Client: My target is a MULE transposase domain-containing protein from Sesamum. What is its binding site like?

Consultant: It combines exposed strands with hydrophobic helix faces and neighbouring loops.

Client: Here is the target: MDGNQQVLPLAFAVVDEGTYPSWKWFLQQLSRHVIRGRRGMCLISDRHGGLIKAVREGPDFVSPHGVHRYCLRHVCSNFNSTIKNVVLKDLCWQAGSKYQLRKFNRIMEEIKKHDVKAFAYLDQINKEKWTASHDGGWRCSILTTNMS

And the starting minibinder, 94 residues long: GPSPYGQLQLIDPNANQLTPPAVPKGSGFFSSKEEQVELLKIIGALNDNKEAYKILQKFMKKFNKTDDEKEKKKLFKEYKKDLRKLYKKYKASQ

Co-folded model of the target and the binder:
Amino acid sequence: MDGNQQVLPLAFAVVDEGTYPSWKWFLQQLSRHVIRGRRGMCLISDRHGGLIKAVREGPDFVSPHGVHRYCLRHVCSNFNSTIKNVVLKDLCWQAGSKYQLRKFNRIMEEIKKHDVKAFAYLDQINKEKWTASHDGGWRCSILTTNMS
Amino acid sequence: GPSPYGQLQLIDPNANQLTPPAVPKGSGFFSSKEEQVELLKIIGALNDNKEAYKILQKFMKKFNKTDDEKEKKKLFKEYKKDLRKLYKKYKASQ
């Protein structure tokens, strides 16, 4: 059919303080006024604990109604805050951005050979939430929360 | 740094639905929570409106090109104004 089947460009507002009550309130308003019971939506966000809790408690982004995914840029930034290695940060981005499982696995093995702690850091994250190769198509090729 | 603004995107692969734009918190983009709710209601009501989609695309393109907070606030104010004007036309046609 026509170009209305293309992936929609999206953005969202940040609540003050980034606290659990603020995120819960915002997600409730989003659900009530924008989503209005529709299914099949994907939320891409950073990994704030209060946000993750609020998303889990809501109706819109838990299976089977919808999904919640992590922004790859934030995953890589958080990874680098712990690992502090720009080569491994680049490999983290490469791993998360590959659609082919074989390419993802190859890059993860390369990370492991460089630094077992770096591999363990990424391996503990649910692959569905941060990698294109395990996403199942929900994020429609959108890897980050930024529109650049 | 301190409480960085979090960002999320809402994706609907089957529709031309638009989410609220990303907005730095505590920066004066909204005068109140009531204004934020008002904008969400407008976006929800215009969710299949192609003019609303064009307004969002124009806004996001400009918003993402600048790092100047004054310019971001100006652009967001224009976005709100454009959406409110469109909403008035929408309501009048109901």
């Amino acid at each position: 059919m026509d170009g209305n089947q293309q992936v929609l460009p999206l953005a969202f507002a940040v609540v003050d303080e980034g606290t659990y009550p603020s995120w819960k309130w915002f997600l409730q308003q989003l659900s009530r006024h924008v989503i209005r019971g529709r299914r099949g939506m994907c939320l891409i966000s950073d990994r704030h604990g209060g946000l993750i809790k609020a998303v889990r408690e809501g109706p819109d982004f838990v299976s089977p109604h919808g999904v919640h995914r992590y922004c790859l840029r934030h995953v890589c930034s958080n990874f680098n805050s712990t690992i502090k290695n720009v080569v491994l940060k680049d490999l983290c981005w490469q791993a998360g951005s590959k659609y082919q499982l074989r390419k993802f696995n190859r890059i993860m093995e390369e990370i492991k050979k460089h630094d077992v702690k770096a591999f363990a850091y990424l391996d503990q994250i649910n692959k569905e939430k941060w990698t294109a190769s395990h996403d199942g198509g929900w994020r429609c090729s959108i890897l980050t929360t930024n529109m650049s | 740094g301190p409480s960085p603004y979090g960002q999320l995107q809402l994706i609907d692969p089957n529709a031309n639905q638009l989410t609220p734009p990303a907005v730095p918190k505590g920066s004066g983009f909204f005068s109140s929570k009531e204004e934020q709710v008002e904008l969400l209601k407008i976006i929800g009501a215009l969710n299949d409106n192609k003019e609303a989609y064009k307004i969002l695309q124009k806004f996001m393109k400009k918003f993402n090109k600048t790092d100047d907070e004054k310019e971001k606030k100006k652009l967001f104010k224009e976005y709100k104004k454009d959406l409110r004007k469109l909403y008035k036309k929408y309501k009048a046609s109901q």

Consultant: All structures and binding outcomes here are computed, with no measurements behind them.

Client: Binder Pro21, in strand 2, only grazes target Ala11 and Phe12. Does Pro21Gln weaken or strengthen binding?

Consultant: It strengthens predicted binding and is carried forward. Gln21 forms backbone hydrogen bonds with target Ala11 and Ala13 and rests against Phe12. Proline lacks an amide hydrogen, so replacing it probably lets the strands pair.

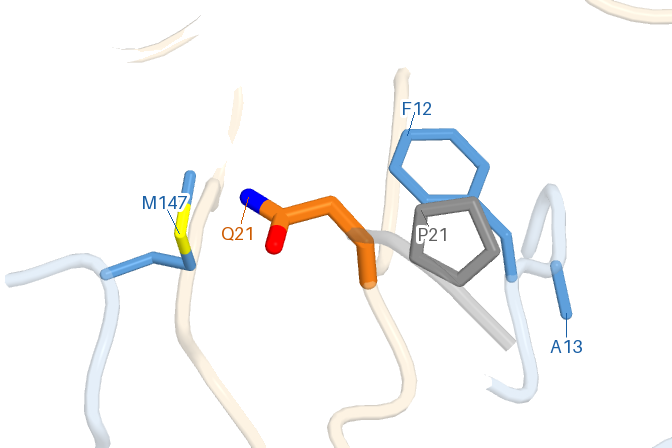
Pro21Gln by target Phe12 and Ala13, with the old side chain gray, the new orange and target residues blue. Each close-up shows one of several predicted models, with close polar atoms joined by dashes; the discussion ignores those that don't recur across predictions.

Client: Binder Ala15, in strand 2, brushes target Val7 and Leu8; Leu56, in helix 2, contacts target Leu8 and Leu10. After Ala15Gly with Leu56Ala, is binding more or less avid?

Consultant: More avid, the predictions suggest, and both stay. Gly15 skims target Cys140, and Ala56 meets target Pro9 and Leu10. Smaller residues may ease the fit, but neither earns separate credit.

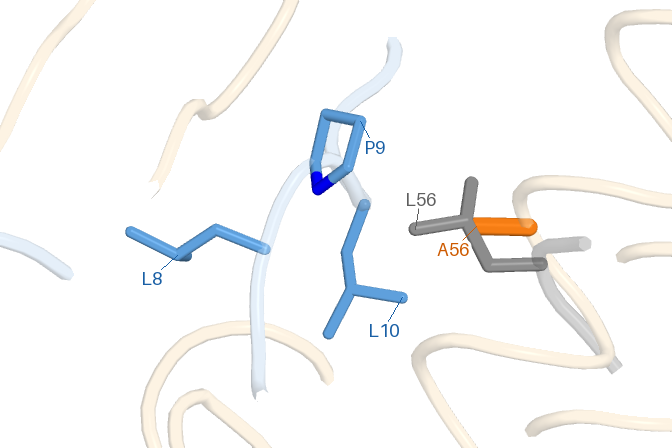
Leu56Ala by target Leu8, Pro9 and Leu10.

Client: Binder Lys41, in helix 1, touches target His33; Tyr53, in helix 2, covers target Gln6, Val7 and Leu8. Is Lys41His with Tyr53Trp deleterious?

Consultant: No, it is predicted to be neutral, so the best design so far stands. His41 hardly reaches target His33, while Trp53 retains target Gln6 and Leu8. The larger ring apparently finds nothing extra to cover.

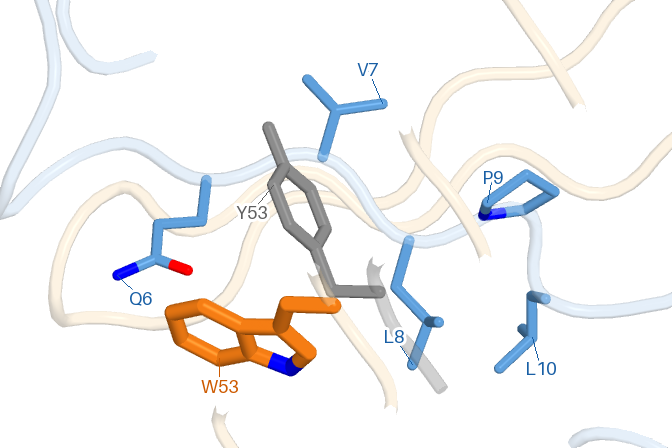
Tyr53Trp by target Gln6, Val7 and Leu8.

Client: Binder Leu8, in strand 1, nestles among target Trp23, Phe26, Leu43, Ser45 and Leu51. How would you describe the impact of Leu8Ser?

Consultant: Most likely negative, as modelled, so leucine stays. Of those partners, Ser8 keeps only target Leu43. A small polar side chain probably underfills this hydrophobic pocket, and a new backbone bond from binder Gln7 to target Asp46 does not compensate.

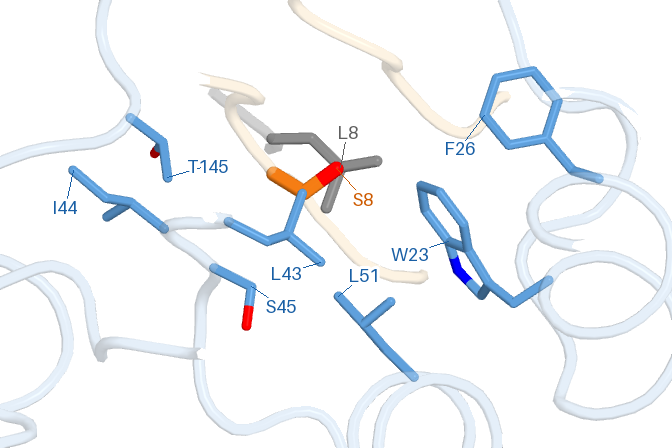
Leu8Ser among target Trp23, Phe26, Leu43 and Leu51.

Client: Binder Leu40, in helix 1, contacts target Phe26, Gln29 and Val34, while Tyr53 lies along target Gln6 to Leu8. Does Leu40Ala with Tyr53Asp weaken or strengthen binding?

Consultant: It weakens computed binding, and both are dropped. Ala40 meets target Phe12 and His33 instead; Asp53 keeps only target Gln6. Lost hydrophobic coverage at either position could be responsible.

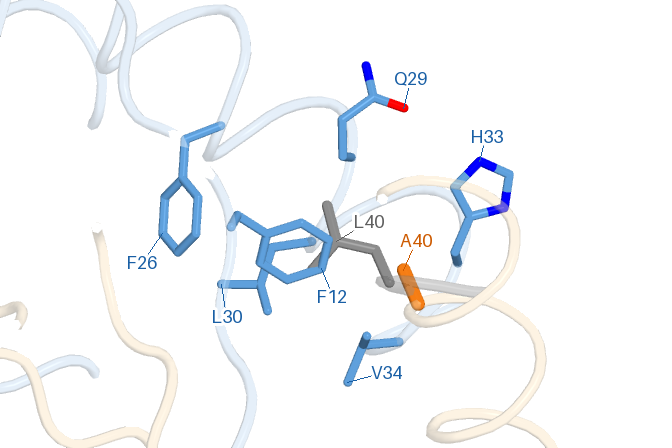
Leu40Ala by target Phe26, Gln29, His33 and Val34.

Client: Binder loop residue Asn49 has no lasting target contact. After Asn49Ile, is binding more or less avid?

Consultant: Apparently neither; predicted binding looks unchanged, and Asn49 stays. Isoleucine also finds no stable partner, so its hydrophobic surface probably goes unused.

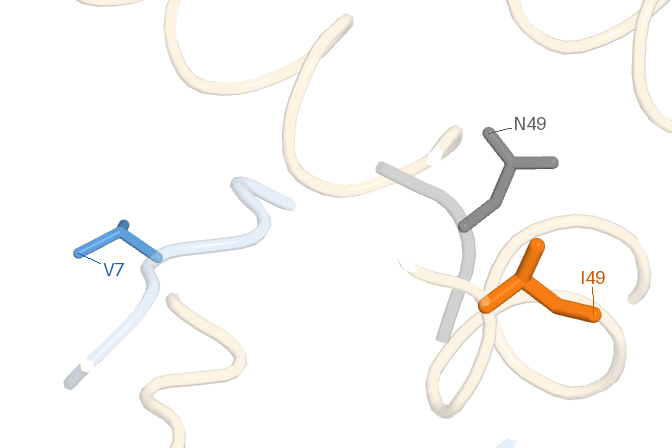
Asn49Ile with target Val7.

Client: Binder Val23, in strand 2, rests on target Val14; Leu46, in helix 1, has no consistent target contact. Is Val23Lys with Leu46Tyr deleterious?

Consultant: Yes, it is predicted to be, so neither stays. Lys23 only skims target Phe12 to Val15, and Tyr46 remains unengaged. Losing valine's compact, strand-friendly packing is a plausible cause, though tyrosine may contribute.

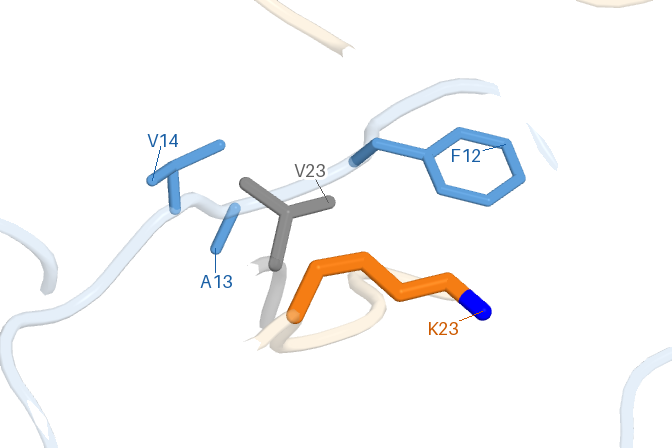
Val23Lys by target Phe12, Ala13 and Val14.

Client: Binder Val23 shares target Val14 with helix 1's Gln36, which also touches target Trp25. What is the impact of Val23Thr with Gln36Ala?

Consultant: Negative, by the predictions, and the candidate is set aside. Thr23 gains backbone bonds with target Ala13 and Val15 but loses the Val14 packing, while Ala36 only grazes target Ala13 and Val14. Lost packing may outweigh the new bonds, though the replacements cannot be separated.

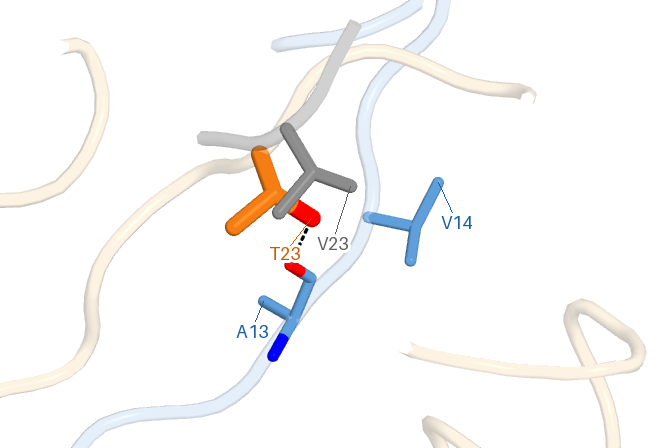
Val23Thr by target Ala13 and Val14.

Client: Back at the binder's unengaged Asn49, does Asn49Leu weaken or strengthen binding?

Consultant: Neither; modelled binding is steady, and the replacement is not kept. Like isoleucine, leucine finds no lasting contact, suggesting this position lies outside the interface.

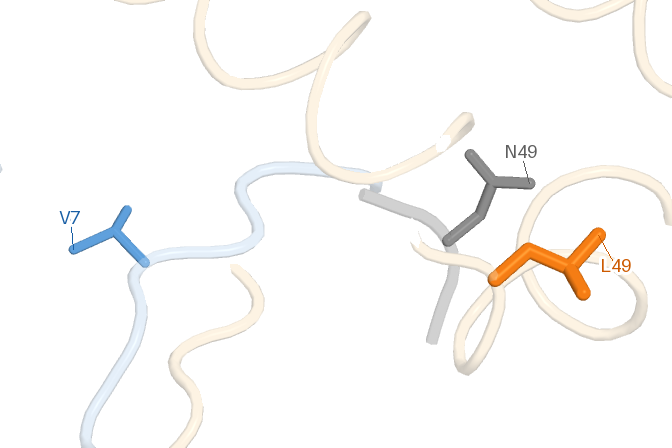
Asn49Leu with target Val7.

Client: Its loop neighbour Asp48 also lacks a regular target partner. After Asp48Asn, is binding more or less avid?

Consultant: Expected binding looks unchanged, so Asp48 remains. Asn48 just brushes target Val7, and the charge here seems to matter little.

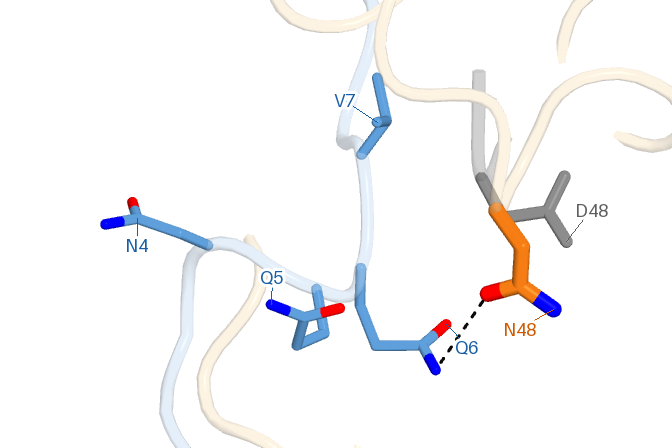
Asp48Asn with target Asn4 to Val7.

Client: Binder Gln21 lies against target Phe12 and bonds to the target's Ala13 backbone. Is Gln21Glu deleterious?

Consultant: No, it is computed to be neutral, and Gln21 stays. Glu21 pairs with target Ala11 and Ala13 and still touches Phe12. This supports the idea that the backbone matters most here.

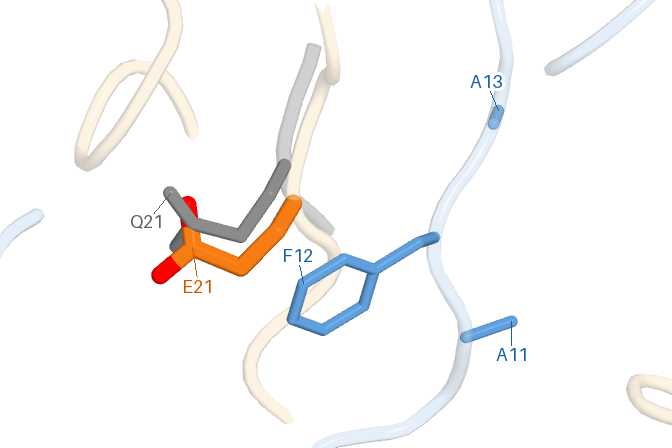
Gln21Glu by target Ala11, Phe12 and Ala13.

Client: Binder Gln17, in strand 2, contacts target Ile142 and Met147; loop residue Lys25 touches target Asp16. How would you describe the impact of Gln17Thr with Lys25Pro?

Consultant: Most likely negligible, as predicted, so neither is adopted. Thr17 trades its packing for backbone bonds with target Gln6 and Leu8, and Pro25 meets target Val15 and Asp16. Gains and losses may cancel.

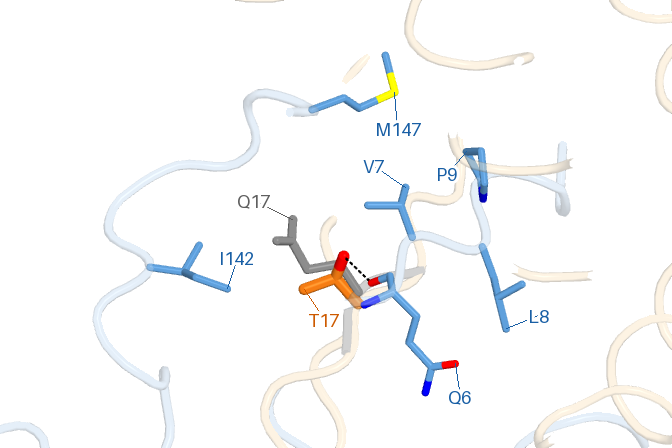
Gln17Thr by target Gln6, Leu8, Ile142 and Met147.

Client: Binder Pro20, in strand 2, leans on target Phe26. Does Pro20Leu weaken or strengthen binding?

Consultant: It strengthens predicted binding, making this the best design so far. Leu20 reaches both target Phe26 and Leu30, while binder Thr19 and Val23 gain backbone bonds with target Ala11 and Val15, respectively. Leucine probably fills the hydrophobic patch better and permits a more regular strand.

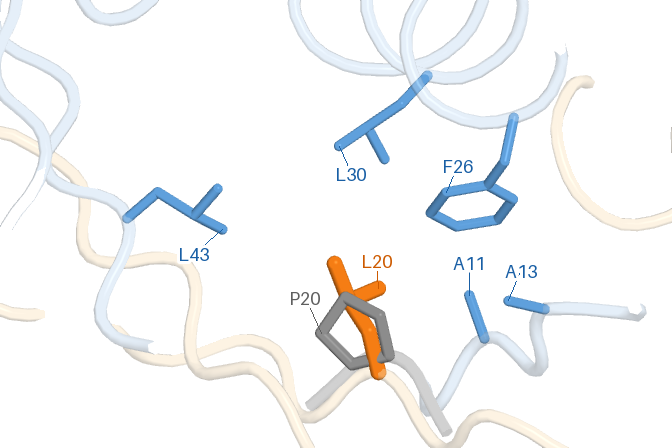
Pro20Leu by target Phe26 and Leu30.

Client: Binder loop residue Asn47 lightly touches target Leu8 and Arg38. After Asn47Ile, is binding more or less avid?

Consultant: Apparently neither, in the predictions, so Asn47 stays. Ile47 makes glancing contact with target Leu8, Val34 and Arg38, presumably burying too little surface to help.

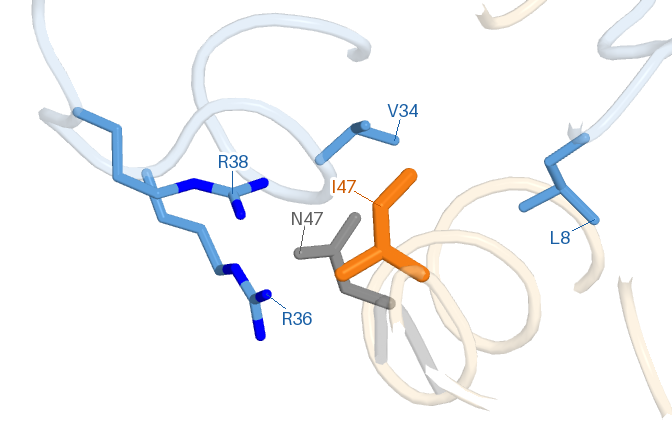
Asn47Ile by target Leu8, Val34 and Arg38.

Client: In binder helix 1, Gln36 contacts target Val14 and Trp25, and Gly44's backbone hydrogen-bonds to target Arg36. Is Gln36Phe with Gly44Trp deleterious?

Consultant: Yes, predicted binding is far worse, and both are rejected. Phe36 keeps those partners and adds target Phe26; Trp44 meets target Val34 but loses the Arg36 bond. Tryptophan in place of glycine may crowd the interface, though neither replacement is tested alone.

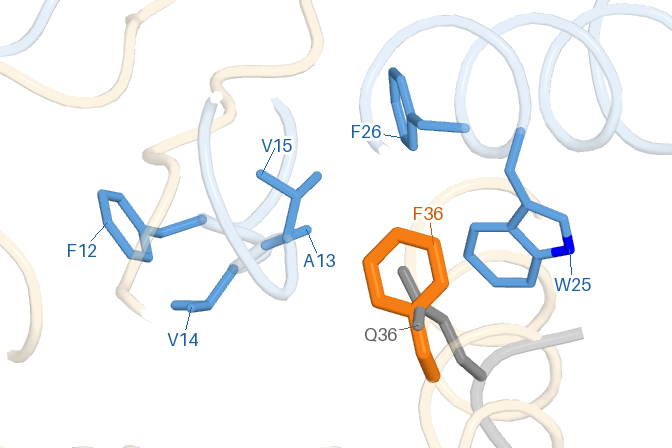
Gln36Phe by target Val14, Trp25 and Phe26.

Client: Which candidate is best overall?

Consultant: The one carrying Ala15Gly, Pro20Leu, Pro21Gln and Leu56Ala. Its predicted binding is far better than the starting design's, and its interface is confidently modelled.

Its sequence is: GPSPYGQLQLIDPNGNQLTLQAVPKGSGFFSSKEEQVELLKIIGALNDNKEAYKIAQKFMKKFNKTDDEKEKKKLFKEYKKDLRKLYKKYKASQ

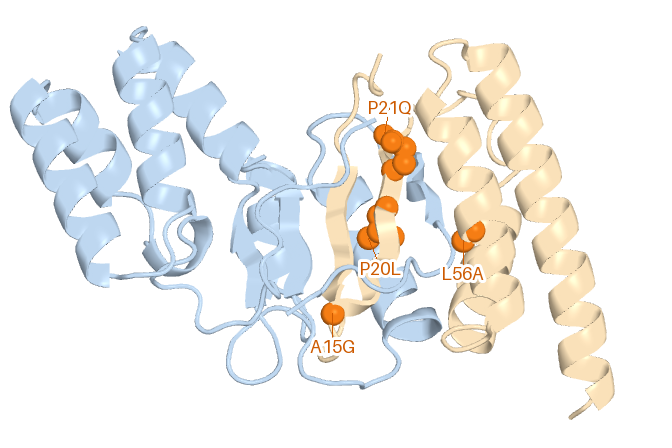
The final complex, with the target pale blue, the binder pale orange and changed side chains as orange spheres.

Client: What does this target want from a binder?

Consultant: The predictions favor strand pairing backed by hydrophobic packing. In binder strand 1, Gln9 and Ile11 pair with target Ile44 and Cys42, while binder Leu8 and Leu10 supply hydrophobic anchors. Strand 2 pairs along target Gln6 to Val15. It does best with leucine at 20 and a backbone hydrogen donor at 21, where glutamine and glutamate both serve.

They also favor keeping binder Val23, Gln36, Leu40, Gly44 and an aromatic at 53, with small residues at 15 and 56, though all of that rests on paired replacements. Avoid proline at 20 or 21, a small polar residue at 8, and large aromatics at 36 and 44 together. The replacements tried in binder loop 47 to 49 offer no predicted gain.